Client: The target is an E2 ubiquitin-conjugating enzyme, and the site mixes hydrophobic side chains with charged ones and exposed loop backbone. How does a binder cover the greasy parts without stranding the polar groups? The starting point is a 72-residue minibinder.

Target: MSITRRIAKECLQLKQNPPDNIRISFNDTDVFDIVGYVQGPVGTPYEAGFFKIKFNFTPDFPTTPPNCSMLTKIFHPNISKTGEICVSTLKKDWRPEYGIEHILVTIKCLLIYPGPDSALDEEAGKLLQENYQDYYNHAKMITSIHAKHRPIEFDSSPSQTENQPLSNAPIEPATKTETQTQKQPLKSKEANAKKKGLKRL

Starting design: NIYSGLPRRERRREMRRNRRRQLRNIPRDLKEFEGQKEAQLFALHLYLHFAKMAGDRRLIRVVRRYIRRVAQ

Structure prediction before any mutation:
């Protein structure tokens, strides 16, 4: 299987069947861009936040991992102020069968279980070890300032897409995720991508 | 250029080898995504990305031609 086919299949499958709190975005223009999103896990200072990770693939993939950068500002011991992510899975513990989904799940787990012993952000690592409450409050504050914007990729349910002519339903402010819609039934089919401008269809 | 660490003769050989491989794979991947225009265009933009990293101007031109054909 070509590297290109593999990356395309991973992106399409992840878009169609995303894990909880994880979404993918990619485009089909001359400005190539693959981006993952992680919603901050409940019970962490990152809760309520949305975190954007950029993927840069090289021809050495999958023998080596893609280059990954956290684009959303975050206060976390293992994520540098310039967005570098330190986790062994992206370095010595990388395996060629891993992919984009595994990386995003790993980053979600890193938000749940920060590793203080080899911090890329020394201030965050020090606070985590010496004063957990201050770490928590500062990480929560940074999240509230920089990570509040909900990506549209979280507006639709990852369920089947053939149900969308709900547009005539009564408008209820308390109805959540009505945010979507539109314009979608599949496939299957990659109607997801078609909806980036989004469907109709 | 991902080949810049090689002697000049070896760089040219690796670039040609890569180009032949990519040109063989493109129609197969377009067939894999037949009927899925968005998937075909995404895959072609991945090929363009890798062609740029290789510095292969001939491959870049061919991939852009594929993109135009699929996009219309």
């Amino acid at each position: 299987m070509s590297i290109t086919r593999r990356i395309a299949k991973e992106c399409l499958q992840l878009k169609q069947n995303p894990p909880d709190n994880i979404r993918i975005s990619f485009n089909d223009t001359d400005v190539f861009d693959i981006v993952g999103y992680v919603q901050g896990p409940v019970g962490t200072p990152y809760e309520a936040g949305f975190f954007k990770i950029k993927f840069n693939f090289t021809p050495d993939f999958p023998t080596t991992p893609p280059n990954c950068s956290m684009l959303t500002k975050i206060f976390h011991p293992n994520i540098s102020k310039t967005g570098e992510i330190c986790v062994s899975t992206l370095k010595k513990d990388w395996r060629p069968e891993y992919g984009i989904e595994h990386i995003l799940v790993t980053i979600k787990c890193l938000l749940i279980y920060p590793g203080p012993d080899s911090a890329l952000d020394e201030e965050a690592g020090k606070l985590l070890q010496e004063n957990y409450q201050d770490y928590y409050n500062h990480a929560k504050m940074i999240t509230s300032i920089h990570a509040k914007h909900r990506p549209i990729e979280f507006d639709s349910s990852p369920s089947q897409t053939e149900n969308q002519p709900l547009s005539n339903a009564p408008i209820e402010p308390a109805t959540k995720t009505e945010t979507q819609t539109q314009k979608q039934p599949l496939k299957s089919k990659e109607a997801n991508a078609k909806k980036k401008g989004l469907k109709r269809l | 250029n991902i080949y810049s660490g090689l002697p000049r003769r070896e760089r040219r050989r690796e670039m040609r080898r890569n180009r032949r491989r990519q040109l063989r794979n493109i129609p197969r991947d377009l067939k894999e995504f037949e009927g899925q225009k968005e998937a075909q265009l995404f895959a072609l933009h991945l090929y363009l990305h890798f062609a740029k990293m290789a510095g292969d101007r001939r491959l870049i031109r061919v991939v852009r031609r594929y993109i135009r054909r699929v996009a219309q």

Consultant: Every structure and outcome here is a computed prediction, untested by experiment. At the start, the binder's first helix sets D29, E32 and F33 against the target's S2, R5, A8, K9 and L12. Its second helix lays F42, H45, L46, H49 and F50 across a surface running from target C11 and F26, past F32, to F57 and P59.

Client: Tag the binder's H49Y variant as better, worse or a tie.

Consultant: A predicted tie, so the starting design remains the running best. Histidine and tyrosine both rest against target F32 and hydrogen-bond to the backbone of target F57, apparently doing the same job. Nearby, binder L46 picks up target A8, while binder M53 loses target T58.

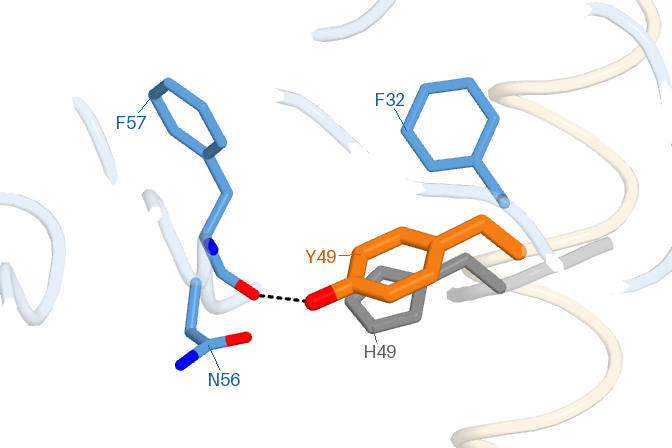
H49Y beside target F32, N56 and F57, with the old side chain gray, the new one orange and target residues blue. Only one of the repeated predictions is pictured each time, with dashes for its possible hydrogen bonds; some don't hold up in repeat predictions, and the text doesn't count them.

Client: Rate A43H as positive, negative or null for affinity.

Consultant: Strongly negative, by prediction. This second-helix alanine only grazes target T4, and with histidine no reliable bound arrangement emerges. There is probably too little room for a ring.

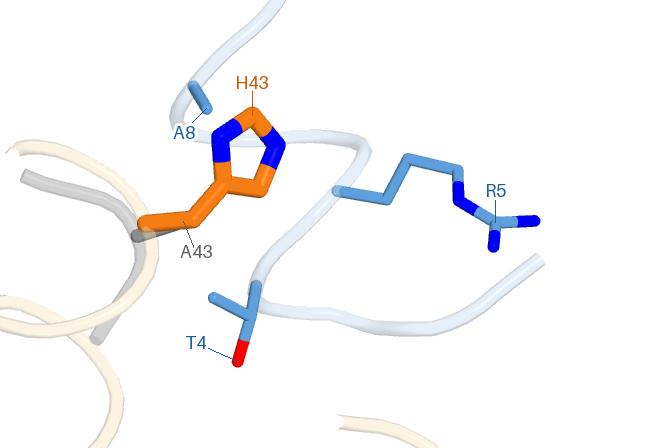
A43H with target T4, R5 and A8.

Client: Does F50L reduce the binder's affinity?

Consultant: Yes, predicted affinity falls sharply. The phenylalanine touches target I3, I7, F57, T58 and P59, bridging a helix and a loop. The leucine variant cannot be placed with confidence, suggesting that this hydrophobic patch needs the ring's reach and flat face.

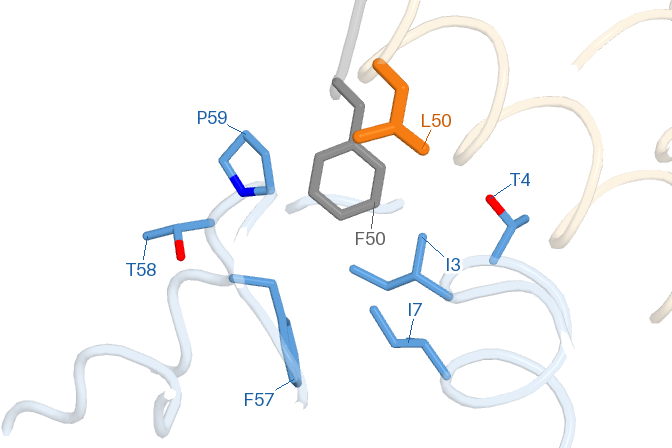
F50L among target I3, I7, F57, T58 and P59.

Client: How would you tag F42L together with H45N?

Consultant: Far better in the predictions, and the pair becomes the running best. Leucine at 42 keeps target A8, C11, F26 and F32 but gives up I34. Asparagine at 45 still meets target D28 and F32 and hydrogen-bonds to the D28 backbone, but lets go of T29. Binder H49 also loses target F32. Those losses don't explain the gain. Smaller side chains may seat the second helix more comfortably, but neither mutation can be credited alone.

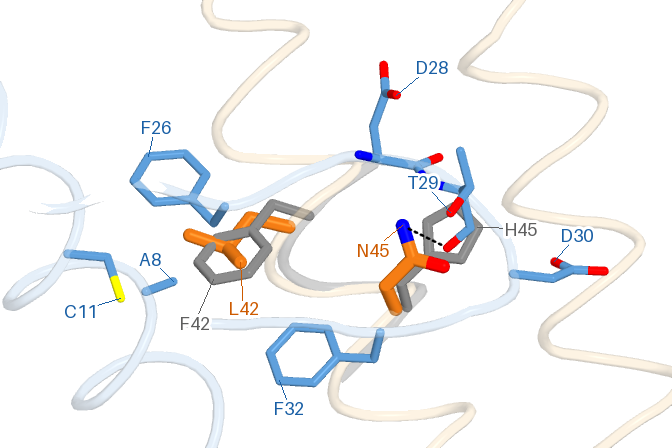
F42L and H45N with target A8, C11, F26, D28, T29 and F32.

Client: On that new background, how does H49Y rate?

Consultant: Null for predicted affinity, so histidine stays. Tyrosine keeps the hydrogen bond to the target's F57 backbone and adds packing against F32 and F57. Extra contact need not mean a better design.

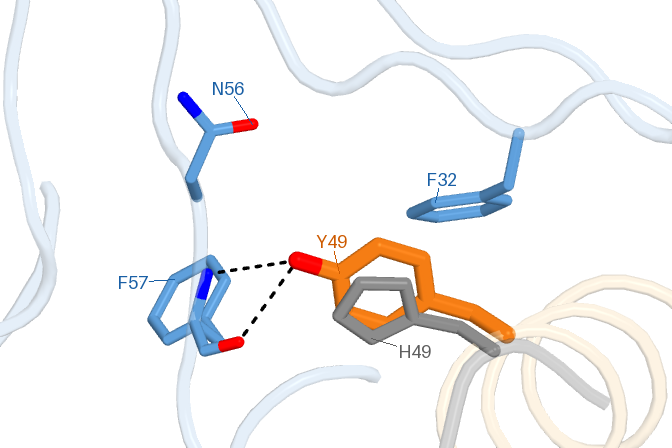
H49Y with target F32, N56 and F57.

Client: Does V62E reduce affinity?

Consultant: No, modelled affinity stays about the same, and the mutation is not kept. Neither valine nor glutamate at this third-helix position holds a contact with the target, which probably explains the indifference.

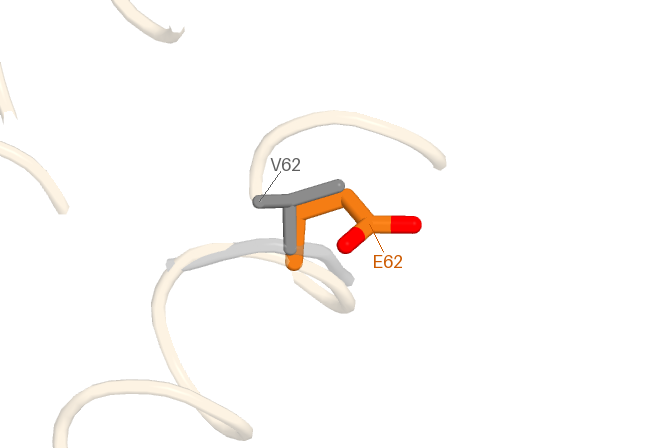
V62E, with no target residue near enough to draw.

Client: Is S4D with R69E better, worse or a tie?

Consultant: A computed tie, leaving the running best unchanged. Binder position 4 lies in a loop and 69 in the third helix, and neither engages the target steadily before or after. Added negative charge there seems to matter little.

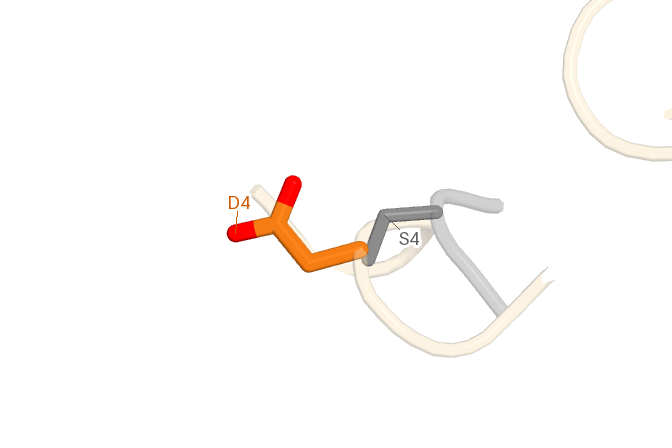
S4D, with no target residue close enough to show.

Client: Rate A39D for affinity.

Consultant: Heavily negative, as modelled. The second-helix alanine just brushes target L12, and the aspartate variant finds no dependable placement. A larger, charged group beside a leucine may lose water without gaining a partner.

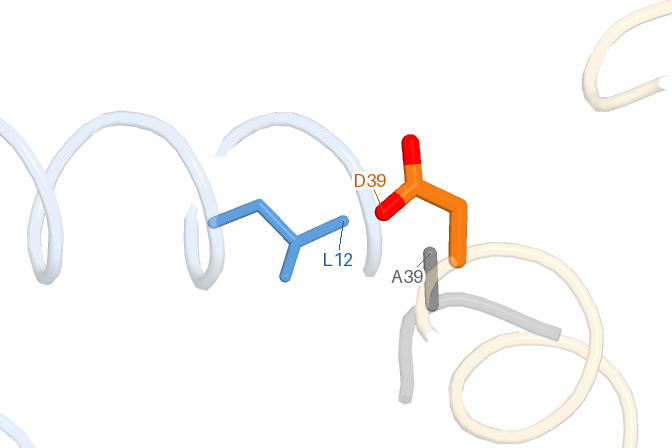
A39D next to target L12.

Client: Does A39L reduce affinity?

Consultant: Yes, it is predicted to, though less severely. Leucine does pack against target L12, but binder E32 loses its packing with target K9, and binder F50 loses target I7. Bulk here may shift the binder off its other contacts.

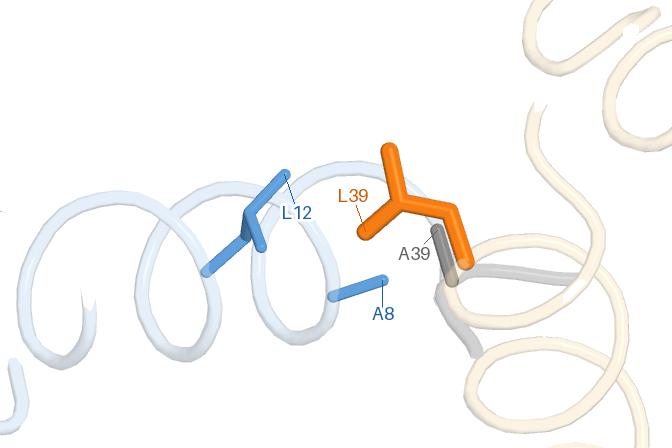
A39L near target A8 and L12.

Client: Which tag does L42Q get?

Consultant: Much worse, in the prediction. Leucine nestles among target A8, C11, F26 and F32, whereas glutamine leaves the complex without a trustworthy structure. The two are similar in size, so the likely cost is burying a polar amide in a hydrophobic pocket.

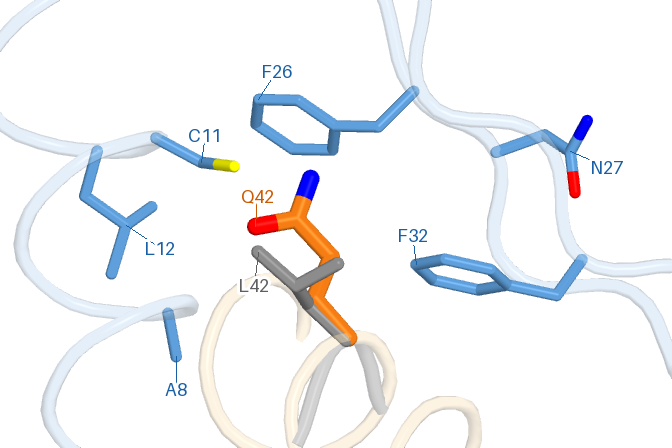
L42Q laid onto the earlier design's pose, with target A8, C11, L12, F26, N27 and F32.

Client: Is I67L positive, negative or null?

Consultant: Positive for expected affinity, and it joins F42L and H45N in the running best. Neither side chain at this third-helix position keeps in touch with the target, although binder E38 now reaches target L12. The effect may be indirect, through the binder's own packing, but the contacts don't settle it.

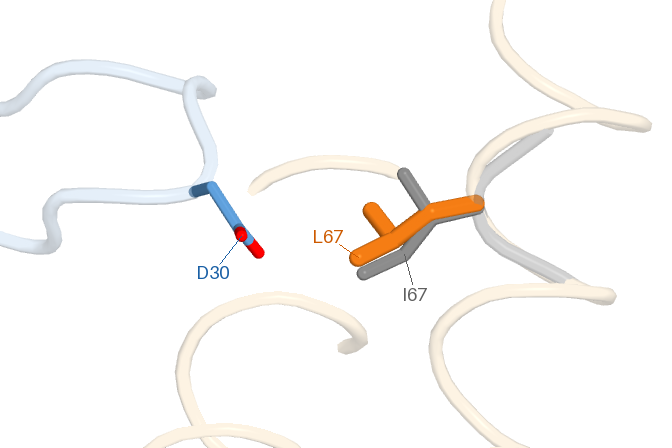
I67L with target D30.

Client: Does A39G reduce affinity?

Consultant: No, it raises predicted affinity and is carried forward. Glycine, like alanine, only skims target L12, but binder F33 gains contact with that leucine, while binder L41 loses target D28. Taken with the aspartate and leucine rounds, this suggests that less bulk at 39 lets neighbouring residues settle against the target.

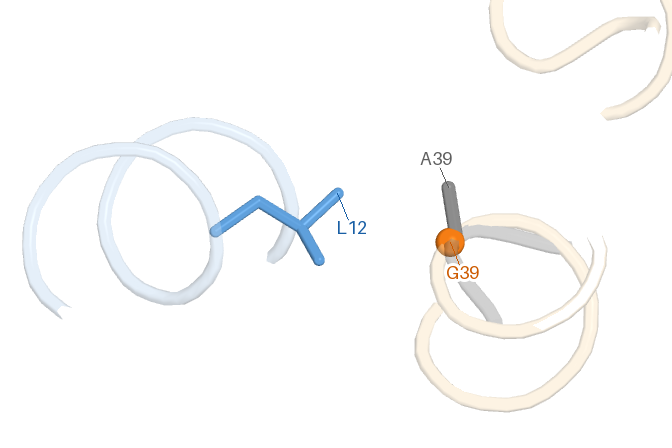
A39G beside target L12.

Client: Tag the variant carrying D29Y and Y47L.

Consultant: Far worse, as computed. In the running best, binder D29 hydrogen-bonds to target S2 and forms a salt bridge with R5, while binder Y47 leans on target T4. With both replaced, no convincing complex forms. Losing the charge pair is a plausible cause, but this round cannot separate the mutations.

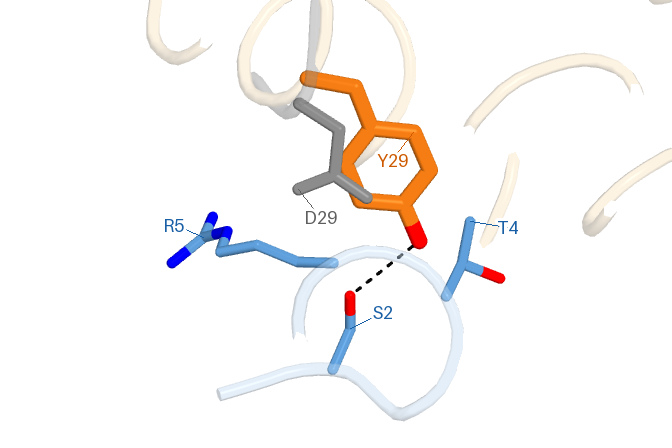
D29Y with target S2, T4 and R5.

Client: How do F33M and M53I rate together?

Consultant: Strongly negative for predicted affinity. Binder F33 spans target R5, A8, K9 and L12, whereas methionine reaches only A8. Isoleucine at 53 keeps target P59 but drops T58. Binder E32 also loses its packing and salt bridge with target K9, and binder F50 loses target I7, though binder L41 regains target D28. Both helices seem to loosen, and the blame cannot be apportioned.

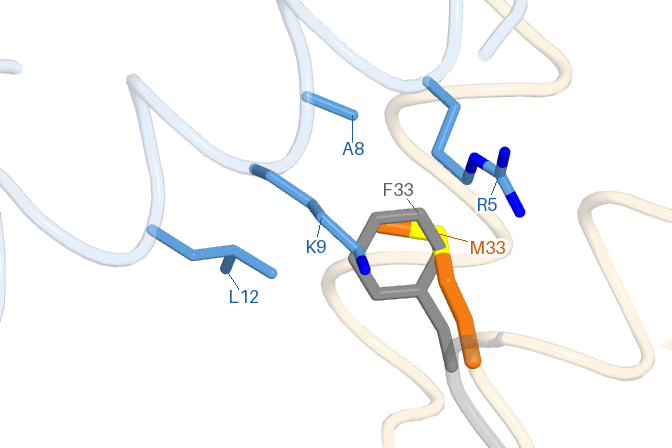
F33M against target R5, A8, K9 and L12.

Client: Does F33E alone reduce affinity?

Consultant: Yes, the predicted drop is large. Glutamate makes a salt bridge with target R5 but abandons A8, K9 and L12. Meanwhile binder D29 loses its own bridge to target R5, and binder E32 parts from target K9. New contacts, binder L42 with target L12 and a hydrogen bond from binder Y47 to target S2, don't compensate. The added acid probably competes for an arginine that already has a partner, while leaving hydrophobic surface poorly covered.

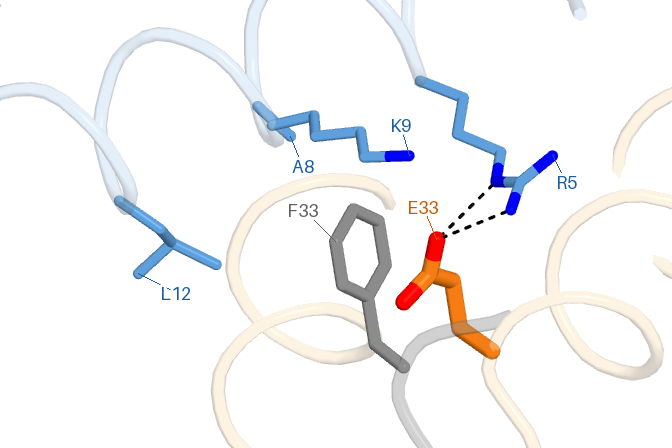
F33E with target R5, A8, K9 and L12.

Client: And D29F: better, worse or a tie?

Consultant: Predicted to be much worse. Phenylalanine still lies against target R5 but can form neither the salt bridge nor the hydrogen bond to target S2. Packing also disappears between binder E32 and target K9, and between binder F33 and target R5. As the variant with tyrosine here also suggests, a ring seems a poor substitute for this small acid.

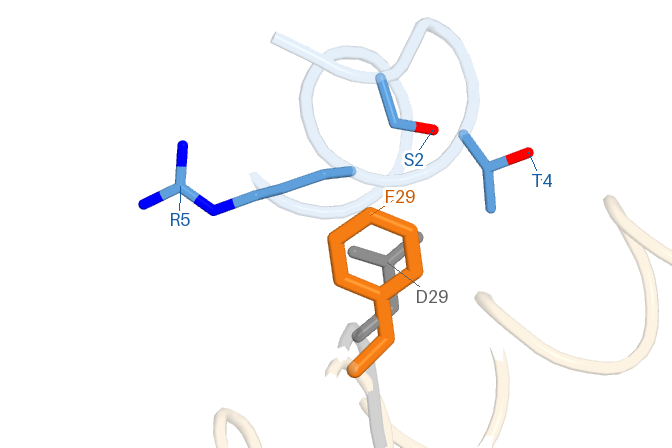
D29F near target S2, T4 and R5.

Client: Which design comes out best overall?

Consultant: The one carrying A39G, F42L, H45N and I67L. It is predicted to be far better than the start, with a confidently modelled interface.

Its sequence: NIYSGLPRRERRREMRRNRRRQLRNIPRDLKEFEGQKEGQLLALNLYLHFAKMAGDRRLIRVVRRYLRRVAQ

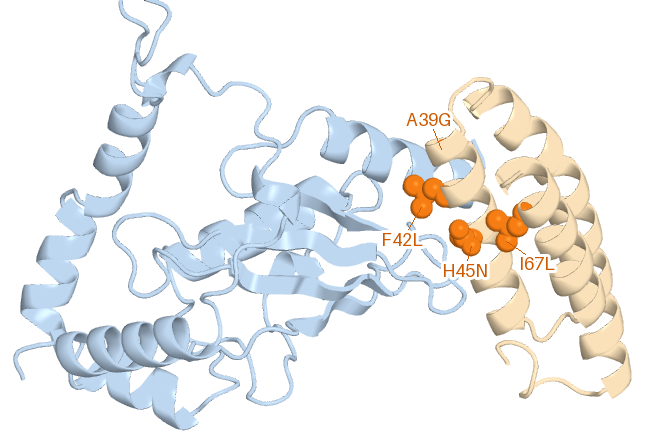
The whole final complex, with the target pale blue, the binder pale orange and side chains that differ from the start as orange spheres.

Client: So what does this target want from a binder?

Consultant: The predictions favor a hydrophobic core with well-placed polar partners around it. In the binder, that means phenylalanine at 33 across target A8 and L12, leucine at 42 against target C11, F26 and F32, and phenylalanine at 50 between target I3, I7 and the loop around F57. Binder L46, Y47 and M53 extend that surface, though none is varied alone.

At the edge, they favor aspartate at binder 29 for target S2 and R5. In the final model, binder E32 also pairs with target R5 and K9, and binder E38 with target K15. Asparagine suits binder 45 alongside L42, and either histidine or tyrosine at 49 can hydrogen-bond to the target's backbone. Binder positions 39 and 43 do best small, with glycine and alanine respectively, and leucine is preferred at 67 for reasons that remain unclear.

They disfavor bulk or charge at 39, histidine at 43, a polar group at 42, giving up the rings at 33 or 50, and trading the acid at 29 for an aromatic side chain.